# Designing an antibody against a BrnT family toxin

The target is a bacterial BrnT family toxin: MHDENFEWDDGKAAENEAKHGVTFDMAREVFQDSFAIDIDDRSSAYGEDRFLIIGTVDGRLLTVAYTMRGETIRIISARSAAPYERRMYHEENKA

The starting binder is an antibody Fv: VH: QITLKESGPTLVKPTQTLTLTCTFSGFSLSEAGVNVSWIRQPPGKALEWLALISHLGRPRNNPSLKSRLTVTKDTSKNQVVLTMTNMDPVDTATYYCARRKSGRGFDYWGQGTLVTVSS VL: DIQMTQSPSSLSTSVGDRVTITCRASQGIDNYLAWYQQKPGKAPKLLIYEATKLQSGVASRFSGSGSGTDFTFTISSLQPEDVATYFCQQYYGNTLTFGQGTKLEIK

Predicted starting complex, target first:
């Protein structure tokens, strides 16, 4: 899939949905959460940096791995947030 | 050659709002993984991280100062702006902007600008 | 917040000596630790990141070790130009924090 803001491999999207119960259409919606957190990631293999974002979609807290292709976001994987990631999200967003 | 430069007032009265601008050269704020922070150092004291703005334009503020801080980014001007409200003499410090790539330390810093808060 | 405690707070030693500075985190930070050098009137300079990795353009006499909570910074043979204050800094948590610094002087 490719549009002006997002892209992904449809085969990997299907694998991700089978494995984690998260579609890449849901993963894309995480970027619309105004409370989403960008978190550090370690250097990726092959010289391509990978980034993580934590945010909510339809009452679920998700962690999305992505890379940047110019201004386009390439979604790599998406899953439910781990306990540590949930604590980071809630700590950052408490009043 | 990558450089950062802080600009803004050097003297501010108590209760006033401070606005500082960081201007980047030799480097684009649109590059992936680049986060820009504001960091201050009171005379003779430790560095204190104030806030950052991520490569996606998402701000994060030090919770001890959260309501006083606003950070914005203008990629077309290659600038990051800090606004800090209700200044107090305890806020007297040298203010730095610094960049950090994801997973790394702060590899480039501005010279810093001393901001004195006094009646 | 993750507190960073450095030791010693100051150190006076001779050119050619080995210098060791330690930094302890209040909770585990894996290897998300950097070391900086700051000379009077100047901004900090990054020396070490990921606890052990030397920043490009930094002299090989500087090194770092450790992981988790206990970290060590070493200058293998002190040079006159190394007079400065040295800081550790963690970038594991949501709030970035710095150690209080170690002032290094030559006798």
């Amino acid at each position: 899939m490719h549009d002006e803001n997002f892209e992904w491999d449809d085969g990997k999207a299907a694998e991700n949905e089978a494995k984690h119960g998260v579609t890449f259409d849901m993963a894309r919606e995480v970027f619309q959460d105004s409370f989403a957190i960008d978190i550090d990631d370690r250097s990726s293999a092959y010289g391509e940096d990978r980034f993580l974002i934590i945010g909510t979609v339809d009452g679920r807290l998700l962690t999305v791995a992505y890379t940047m292709r110019g201004e386009t976001i390439r979604i790599i994987s998406a899953r439910s947030a781990a306990p540590y990631e949930r604590r980071m999200y809630h700590e950052e967003n408490k009043a | 050659q990558i450089t950062l430069k802080e600009s803004g007032p050097t003297l501010v009265k108590p209760t006033q709002t401070l606005t500082l601008t960081c201007t980047f050269s030799g480097f684009s704020l649109s590059e992936a993984g680049v986060n820009v922070s504001w960091i201050r150092q009171p005379p003779g004291k430790a560095l204190e991280w104030l806030a950052l703005i991520s490569h996606l334009g998402r701000p994060r503020n030090n919770p001890s100062l959260k309501s006083r801080l606003t950070v914005t980014k203008d990629t077309s001007k290659n600038q990051v702006v800090l606004t800090m409200t209700n200044m107090d003499p305890v806020d007297t410090a040298t203010y730095y902007c610094a960049r950090r790539k994801s997973g790394r330390g702060f590899d480039y810093w501005g010279q810093g600008t001393l901001v004195t808060v006094s009646s | 917040d993750i507190q960073m405690t450095q030791s010693p707070s100051s150190l006076s030693t001779s050119v050619g000596d080995r210098v060791t500075i330690t930094c302890r985190a209040s909770q585990g930070i894996d290897n998300y630790l950097a070391w900086y050098q700051q000379k009077p009137g100047k901004a900090p300079k990054l020396l070490i990141y990921e606890a052990t990795k030397l920043q490009s353009g930094v002299a090989s006499r500087f090194s770092g070790s450790g992981s988790g909570t206990d970290f060590t910074f070493t200058i293998s043979s002190l040079q006159p130009e190394d007079v400065a204050t040295y800081f550790c800094q963690q970038y594991y948590g949501n709030t970035l924090t710095f150690g209080q610094g170690t002032k290094l002087e030559i006798k």

Antibody residues carry H: or L: for the heavy or light chain, and target residues have no prefix. Numbering is sequential along each chain. All structures and outcomes come from computed models, not measurements.

The site pairs a hydrophobic patch (Phe31, Phe51, Tyr66 and Met68) with an acidic stretch running from strand into loop (Asp38, Asp40 and Asp41). Ile37 and the helical residues Met88 and Glu92 lie alongside. Each variant is built on and compared with the working design, the best one so far.

1. The H:H55F plus H:L56I variant is predicted to bind far more weakly than the starting design. In CDR-H2, H:His55 rests against Phe51 and hydrogen-bonds to Tyr66, while H:Leu56 touches Phe31 and Tyr66. The mutations remove a polar ring and move a branch point, but the variant cannot be placed reliably, and neither can be blamed alone.

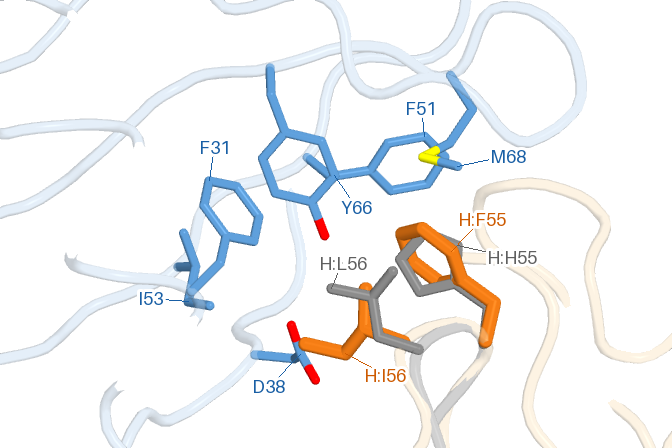
H:H55F and H:L56I laid onto the earlier pose near Phe31, Phe51 and Tyr66, with old side chains gray, new ones orange and target residues blue. Throughout, dashed lines are the polar contacts of just the one model drawn; a bond that most other predictions lack is treated as absent in the text.

2. H:H55W is expected to make the antibody a much less potent binder. No trustworthy pose emerges. Tryptophan's double ring may be too bulky for the space histidine occupies beside Phe51 and Tyr66.

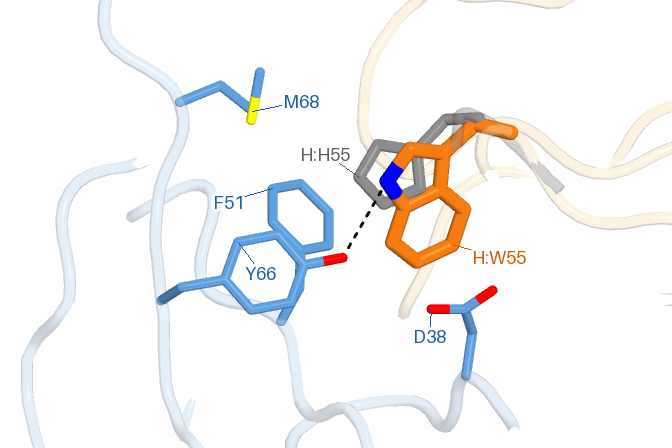
H:H55W beside Asp38, Phe51, Tyr66 and Met68.

3. If the binder takes on H:H55M and H:S102N, its modelled engagement is severely impaired. Methionine gives up histidine's ring, and asparagine replaces a CDR-H3 serine that touches Phe51 and hydrogen-bonds to the Asp41 backbone. Both neighbors of Phe51 change at once, and the new contacts are too uncertain to read.

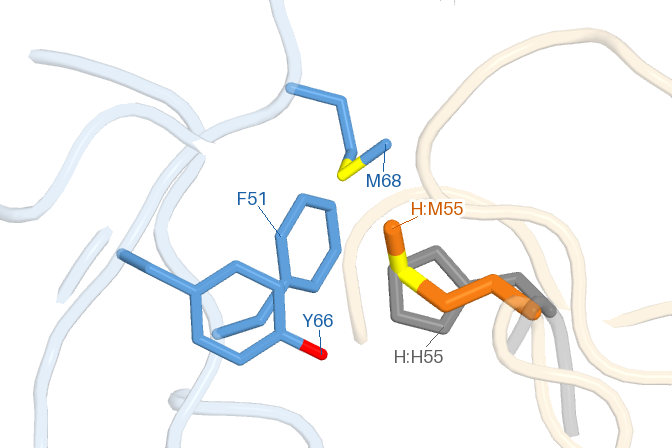
H:H55M among Phe51, Tyr66 and Met68.

4. With H:H55F and L:N94S, predicted binding goes down sharply. L:Asn94, in CDR-L3, only grazes Met88 and Glu92, and the variant has no dependable pose. The mutation shared with variant 1 suggests that phenylalanine, which cannot keep the Tyr66 hydrogen bond, is a poor trade in this background.

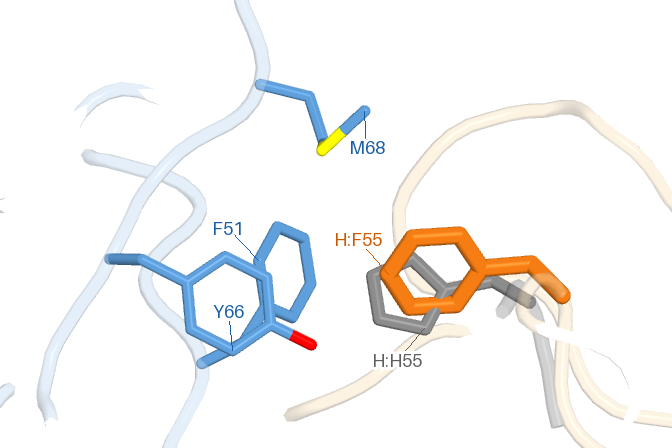
H:H55F next to Phe51, Tyr66 and Met68.

5. The H:A32Y variant is expected to show much weaker binding. In CDR-H1, the methyl group of H:Ala32 already meets Phe51 and Met68. A tyrosine ring probably crowds that spot, though there is no reliable structure to confirm it.

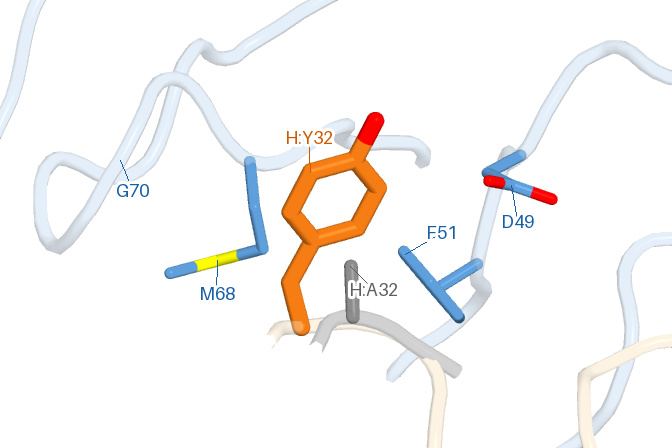
H:A32Y near Asp49, Phe51, Met68 and Gly70.

6. H:A32G with H:S54N renders the binder more potent in the prediction, and this becomes the working design. Glycine gives up alanine's contacts, and H:Asn54 in CDR-H2 only brushes Asp38, to which serine hydrogen-bonds. Meanwhile H:His55 reaches Met68. The loops may settle more comfortably, but the contacts do not fully explain the gain.

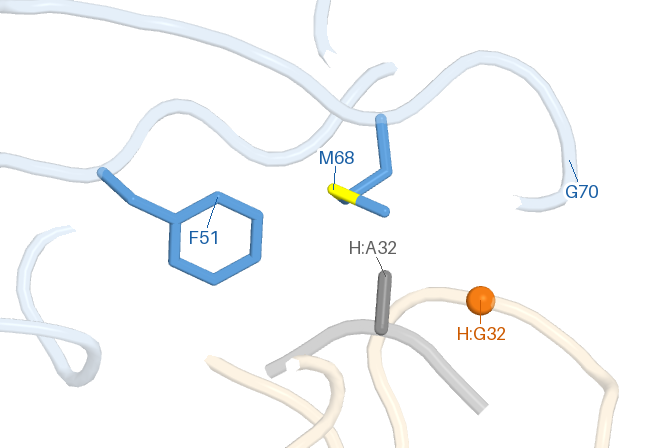
H:A32G beside Phe51, Met68 and Gly70.

7. If the binder takes on L:K53T and L:N94L, its engagement is predicted to be enhanced, and both are kept. Position L:53, in CDR-L2, has no lasting contact either way. Where asparagine skims the surface, L:Leu94 settles against Ile37, Met88 and Glu92, and H:Asn54 now leans on Asp40. Leucine's hydrophobic packing is the likelier cause, although it is not tested alone.

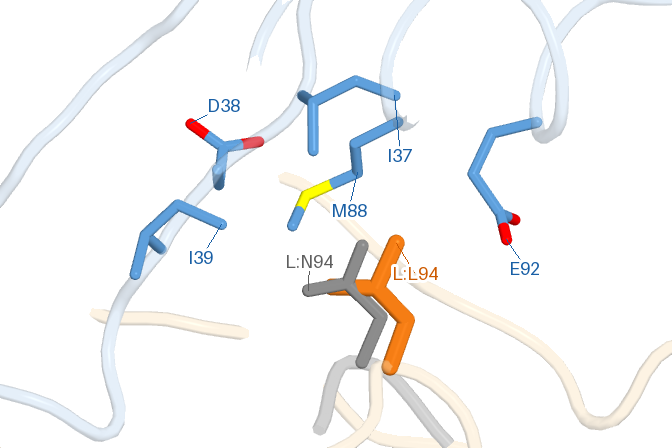
L:N94L with Ile37, Met88 and Glu92.

8. With H:G32A and H:H55F, computed binding stays about level, so the working design stands. Alanine regains Phe51 and Met68, and phenylalanine trades the Tyr66 hydrogen bond for packing. Among other shifts, H:Arg100 gains a salt bridge to Asp40, while H:Asn54 loses its hydrogen bond and packing there. The gains and losses may cancel.

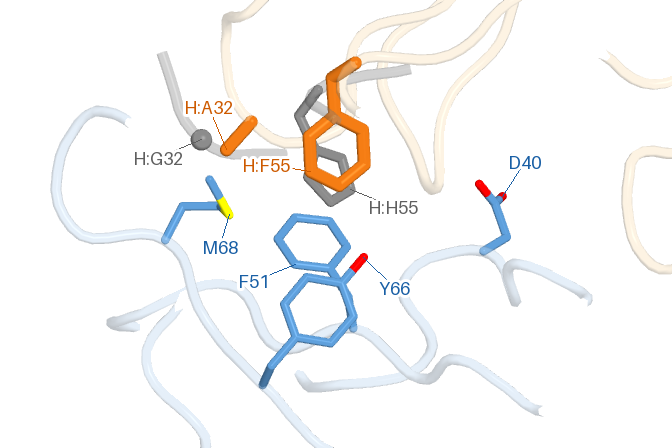
H:G32A and H:H55F near Asp40, Phe51, Tyr66 and Met68.

9. The H:R100K plus L:Y91H variant is predicted to bind on par with the working design and is set aside. In CDR-H3, lysine keeps the positive charge but moves the salt bridge from Asp41 to Asp40. In CDR-L3, tyrosine's packing against Asp41 gives way to a faint histidine contact with Asp40.

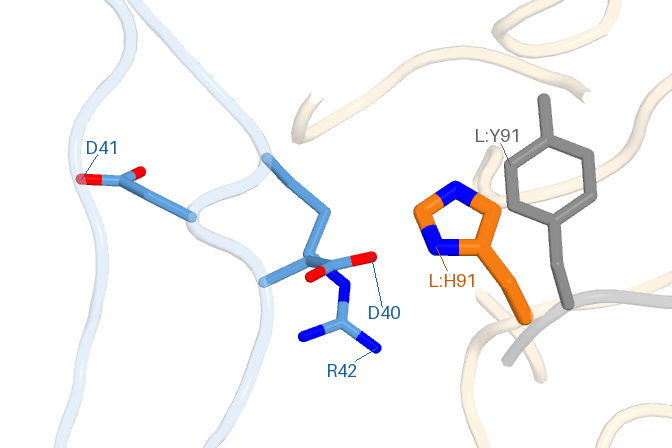
L:Y91H beside Asp40, Asp41 and Arg42.

10. H:G33Q with L:L94F is expected to make the binder less potent. Glutamine reaches from CDR-H1 to Phe51 and Met68, where glycine hardly meets Phe51. However, L:Phe94 loses leucine's Met68 contact, and hydrogen bonds from H:Asn54 to Asp40 and from the L:Tyr92 backbone to Arg42 disappear. The added bulk may loosen the hold on that target loop.

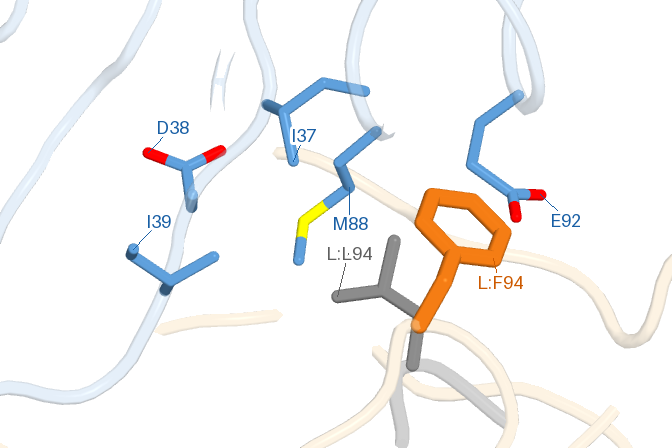
L:L94F with Ile37, Met88 and Glu92.

11. If the binder takes on H:H55F and H:R104Q, its modelled engagement improves, and both carry forward. Phenylalanine gives up the Tyr66 hydrogen bond but lies against Asp40, Phe51, Tyr66 and Met68, a largely hydrophobic setting suited to its ring. Neither residue at H:104 in CDR-H3 holds the target, though the neighboring H:Gly103 gains a backbone hydrogen bond to Asp41. Set against variants 1, 4 and 8, this suggests that phenylalanine's value depends on the surrounding sequence.

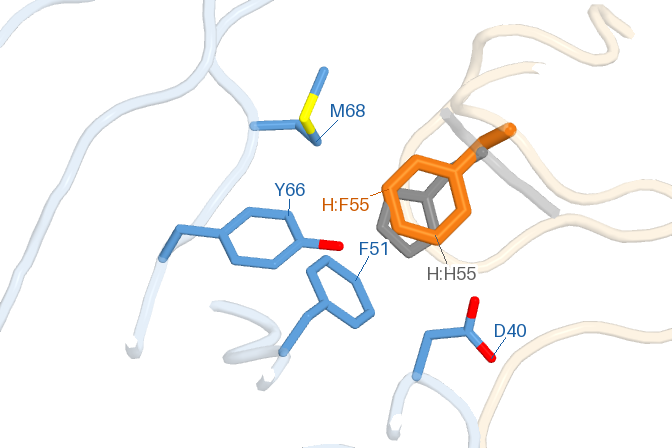
H:H55F among Asp40, Phe51, Tyr66 and Met68.

12. With H:N35S and H:F55H, predicted binding goes down. Histidine restores the Tyr66 hydrogen bond but loses packing against Tyr66 and Asp40. Position H:35, in CDR-H1, has no stable target contact in either form. The lost packing is a plausible cause, though an indirect effect of serine remains possible.

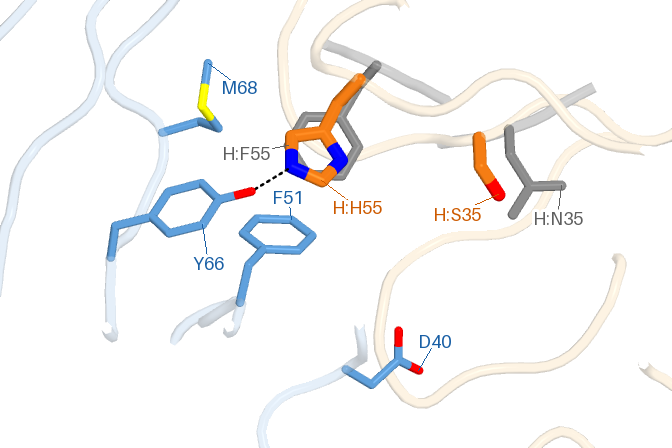
H:N35S and H:F55H with Asp40, Phe51, Tyr66 and Met68.

13. The H:R100K variant is predicted to show stronger binding and becomes the working design. Arginine and lysine both form a salt bridge with Asp41, so the contacts do not explain the gain. The same mutation brings no net benefit in variant 9, where it has a partner mutation and a different background.

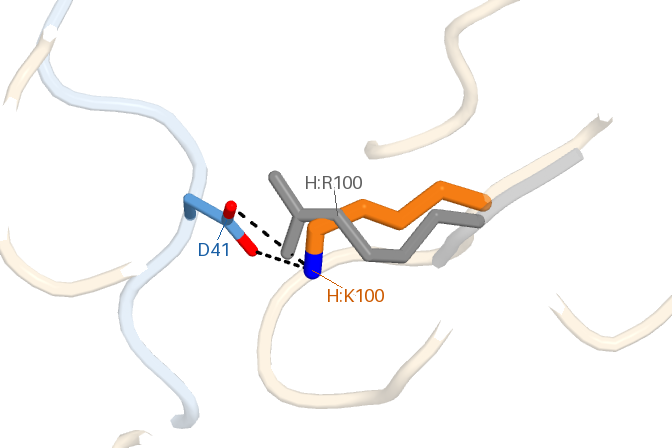
H:R100K beside Asp41.

14. H:R58I with H:K100N is expected to leave the binder far less potent. H:Arg58, in CDR-H2, forms a salt bridge with Asp38 and hydrogen-bonds to the backbones of Asp33 and Ala36. Isoleucine merely grazes Ala36, Asp38 and Ile53. H:Asn100 loses the Asp41 salt bridge, and the pose shifts. Removing both positive charges probably unmoors the antibody from the acidic stretch.

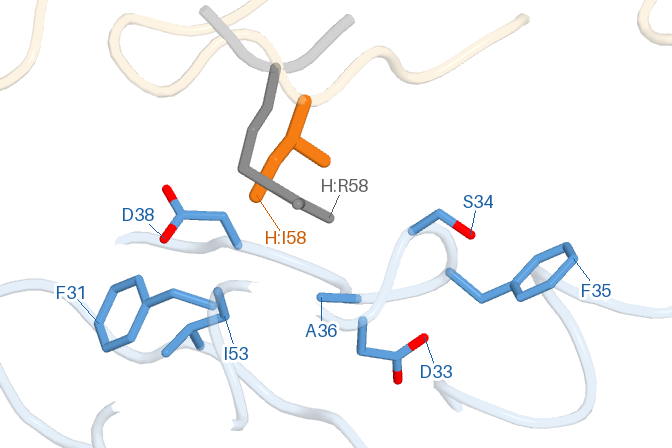
H:R58I near Asp33, Ala36, Asp38 and Ile53.

15. If the binder takes on H:G33W and H:R58L, its computed engagement is greatly impaired, with no convincing pose. Leucine cannot reproduce arginine's salt bridge or hydrogen bonds, and tryptophan adds a large ring where glycine sits lightly by Phe51. Either could be responsible.

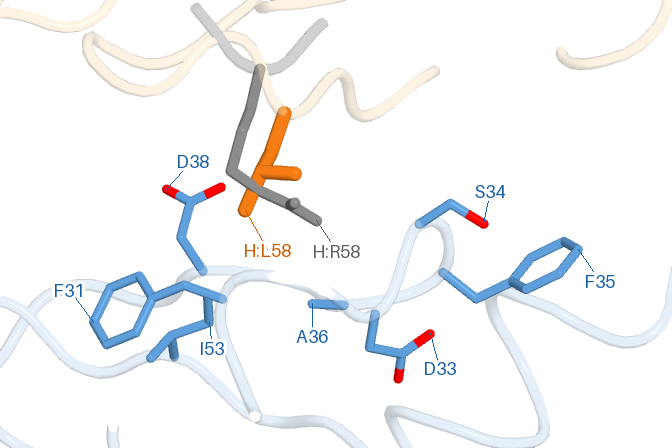
H:R58L near Phe31, Asp33, Ala36 and Asp38.

16. With H:F55H and L:N31K, predicted binding falls. Histidine again exchanges broader packing for the Tyr66 hydrogen bond, and H:Ser102 gains Phe51 but loses its bond to the Arg42 backbone. Position L:31, in CDR-L1, makes no consistent contact before or after. Together with variant 12, this points to phenylalanine as the better fit in this background.

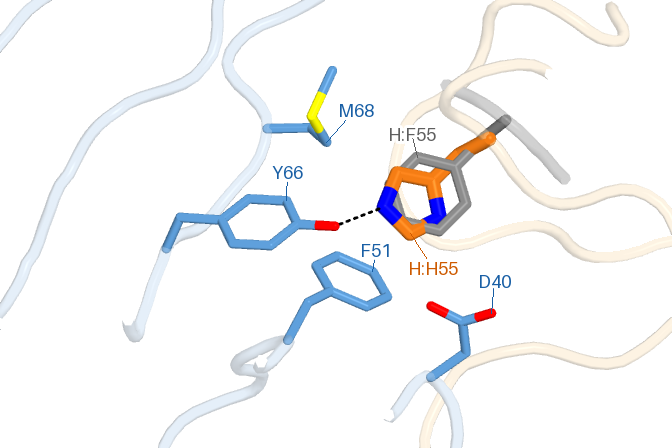
H:F55H among Asp40, Phe51, Tyr66 and Met68.

17. The L:Y91D plus L:L94H variant is predicted to bind far more weakly, and its placement is uncertain. L:Tyr91 lightly touches Asp41 and Arg42, so aspartate there may be repelled by the acidic stretch. Histidine also puts a polar ring where leucine meets Ile37 and Met88. The two effects cannot be separated.

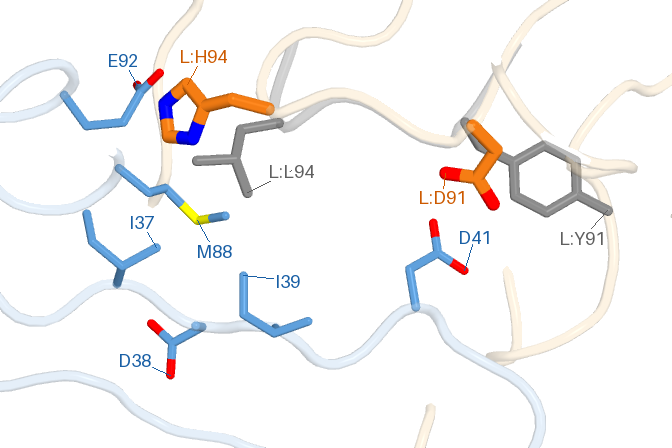
L:Y91D and L:L94H laid onto the earlier pose near Ile37, Asp41, Met88 and Glu92.

18. H:N54S is expected to render the binder much less potent. Asparagine hydrogen-bonds to Asp40, whereas the shorter serine bonds to Asp38. The pose shifts, parting H:Phe55 from Asp40 and H:Ser30 from Glu71. This lone reversion suggests that asparagine sets the alignment of CDR-H2, which may also explain why H:H55F fares poorly beside serine in variants 1 and 4.

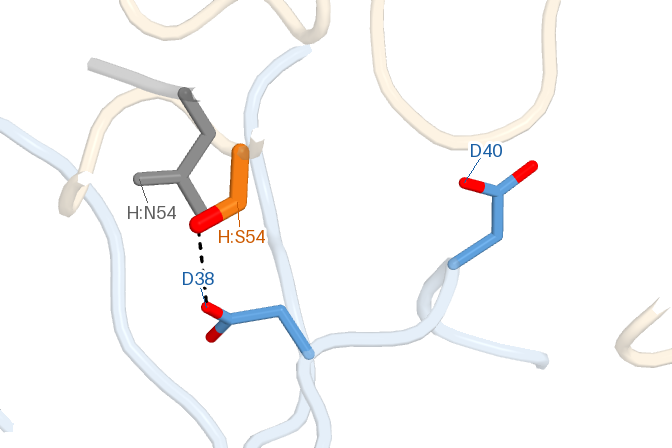
H:N54S with Asp38 and Asp40.

The best design is variant 13, predicted to bind far better than the start. It carries H:A32G, H:S54N, H:H55F, H:R100K, H:R104Q, L:K53T and L:N94L.

Its sequence is: VH: QITLKESGPTLVKPTQTLTLTCTFSGFSLSEGGVNVSWIRQPPGKALEWLALINFLGRPRNNPSLKSRLTVTKDTSKNQVVLTMTNMDPVDTATYYCARKKSGQGFDYWGQGTLVTVSS VL: DIQMTQSPSSLSTSVGDRVTITCRASQGIDNYLAWYQQKPGKAPKLLIYEATTLQSGVASRFSGSGSGTDFTFTISSLQPEDVATYFCQQYYGLTLTFGQGTKLEIK

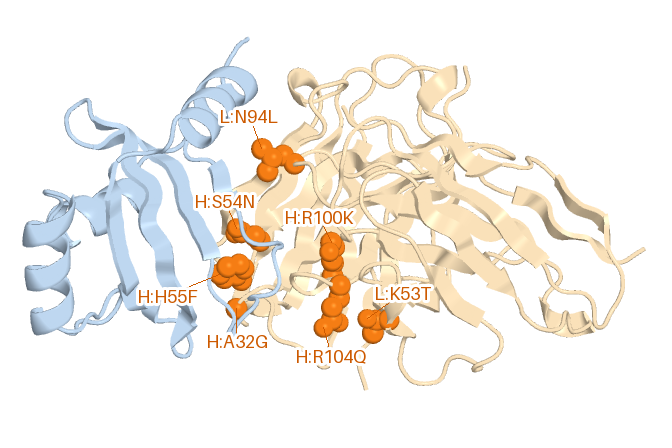
The final complex, with the target pale blue, the binder pale orange and side chains that differ from the start as orange spheres.

Along the acidic stretch, the predictions favor positive charges and well-placed hydrogen bonds: arginine at H:58 for Asp38, asparagine at H:54 for Asp40 and lysine at H:100 for Asp41. The last two are supported by single mutations. H:Ser102, H:Gly103, L:Tyr32, L:Glu50 and L:Tyr92 complete the modelled hold on the loop from Asp40 to Ser43.

On the hydrophobic surfaces, they favor phenylalanine at H:55 against Phe51, Tyr66 and Met68, provided H:Asn54 is beside it. Leucine at H:56 covers Phe31 and Ile73, and leucine at L:94 meets Ile37 and Met88.

The predictions argue against tyrosine at H:32, tryptophan at H:55 and serine at H:54. On the less direct evidence of paired mutations, they also favor keeping H:33 small, retaining the charges at H:58 and H:100, and avoiding an acid at L:91 or a ring at L:94.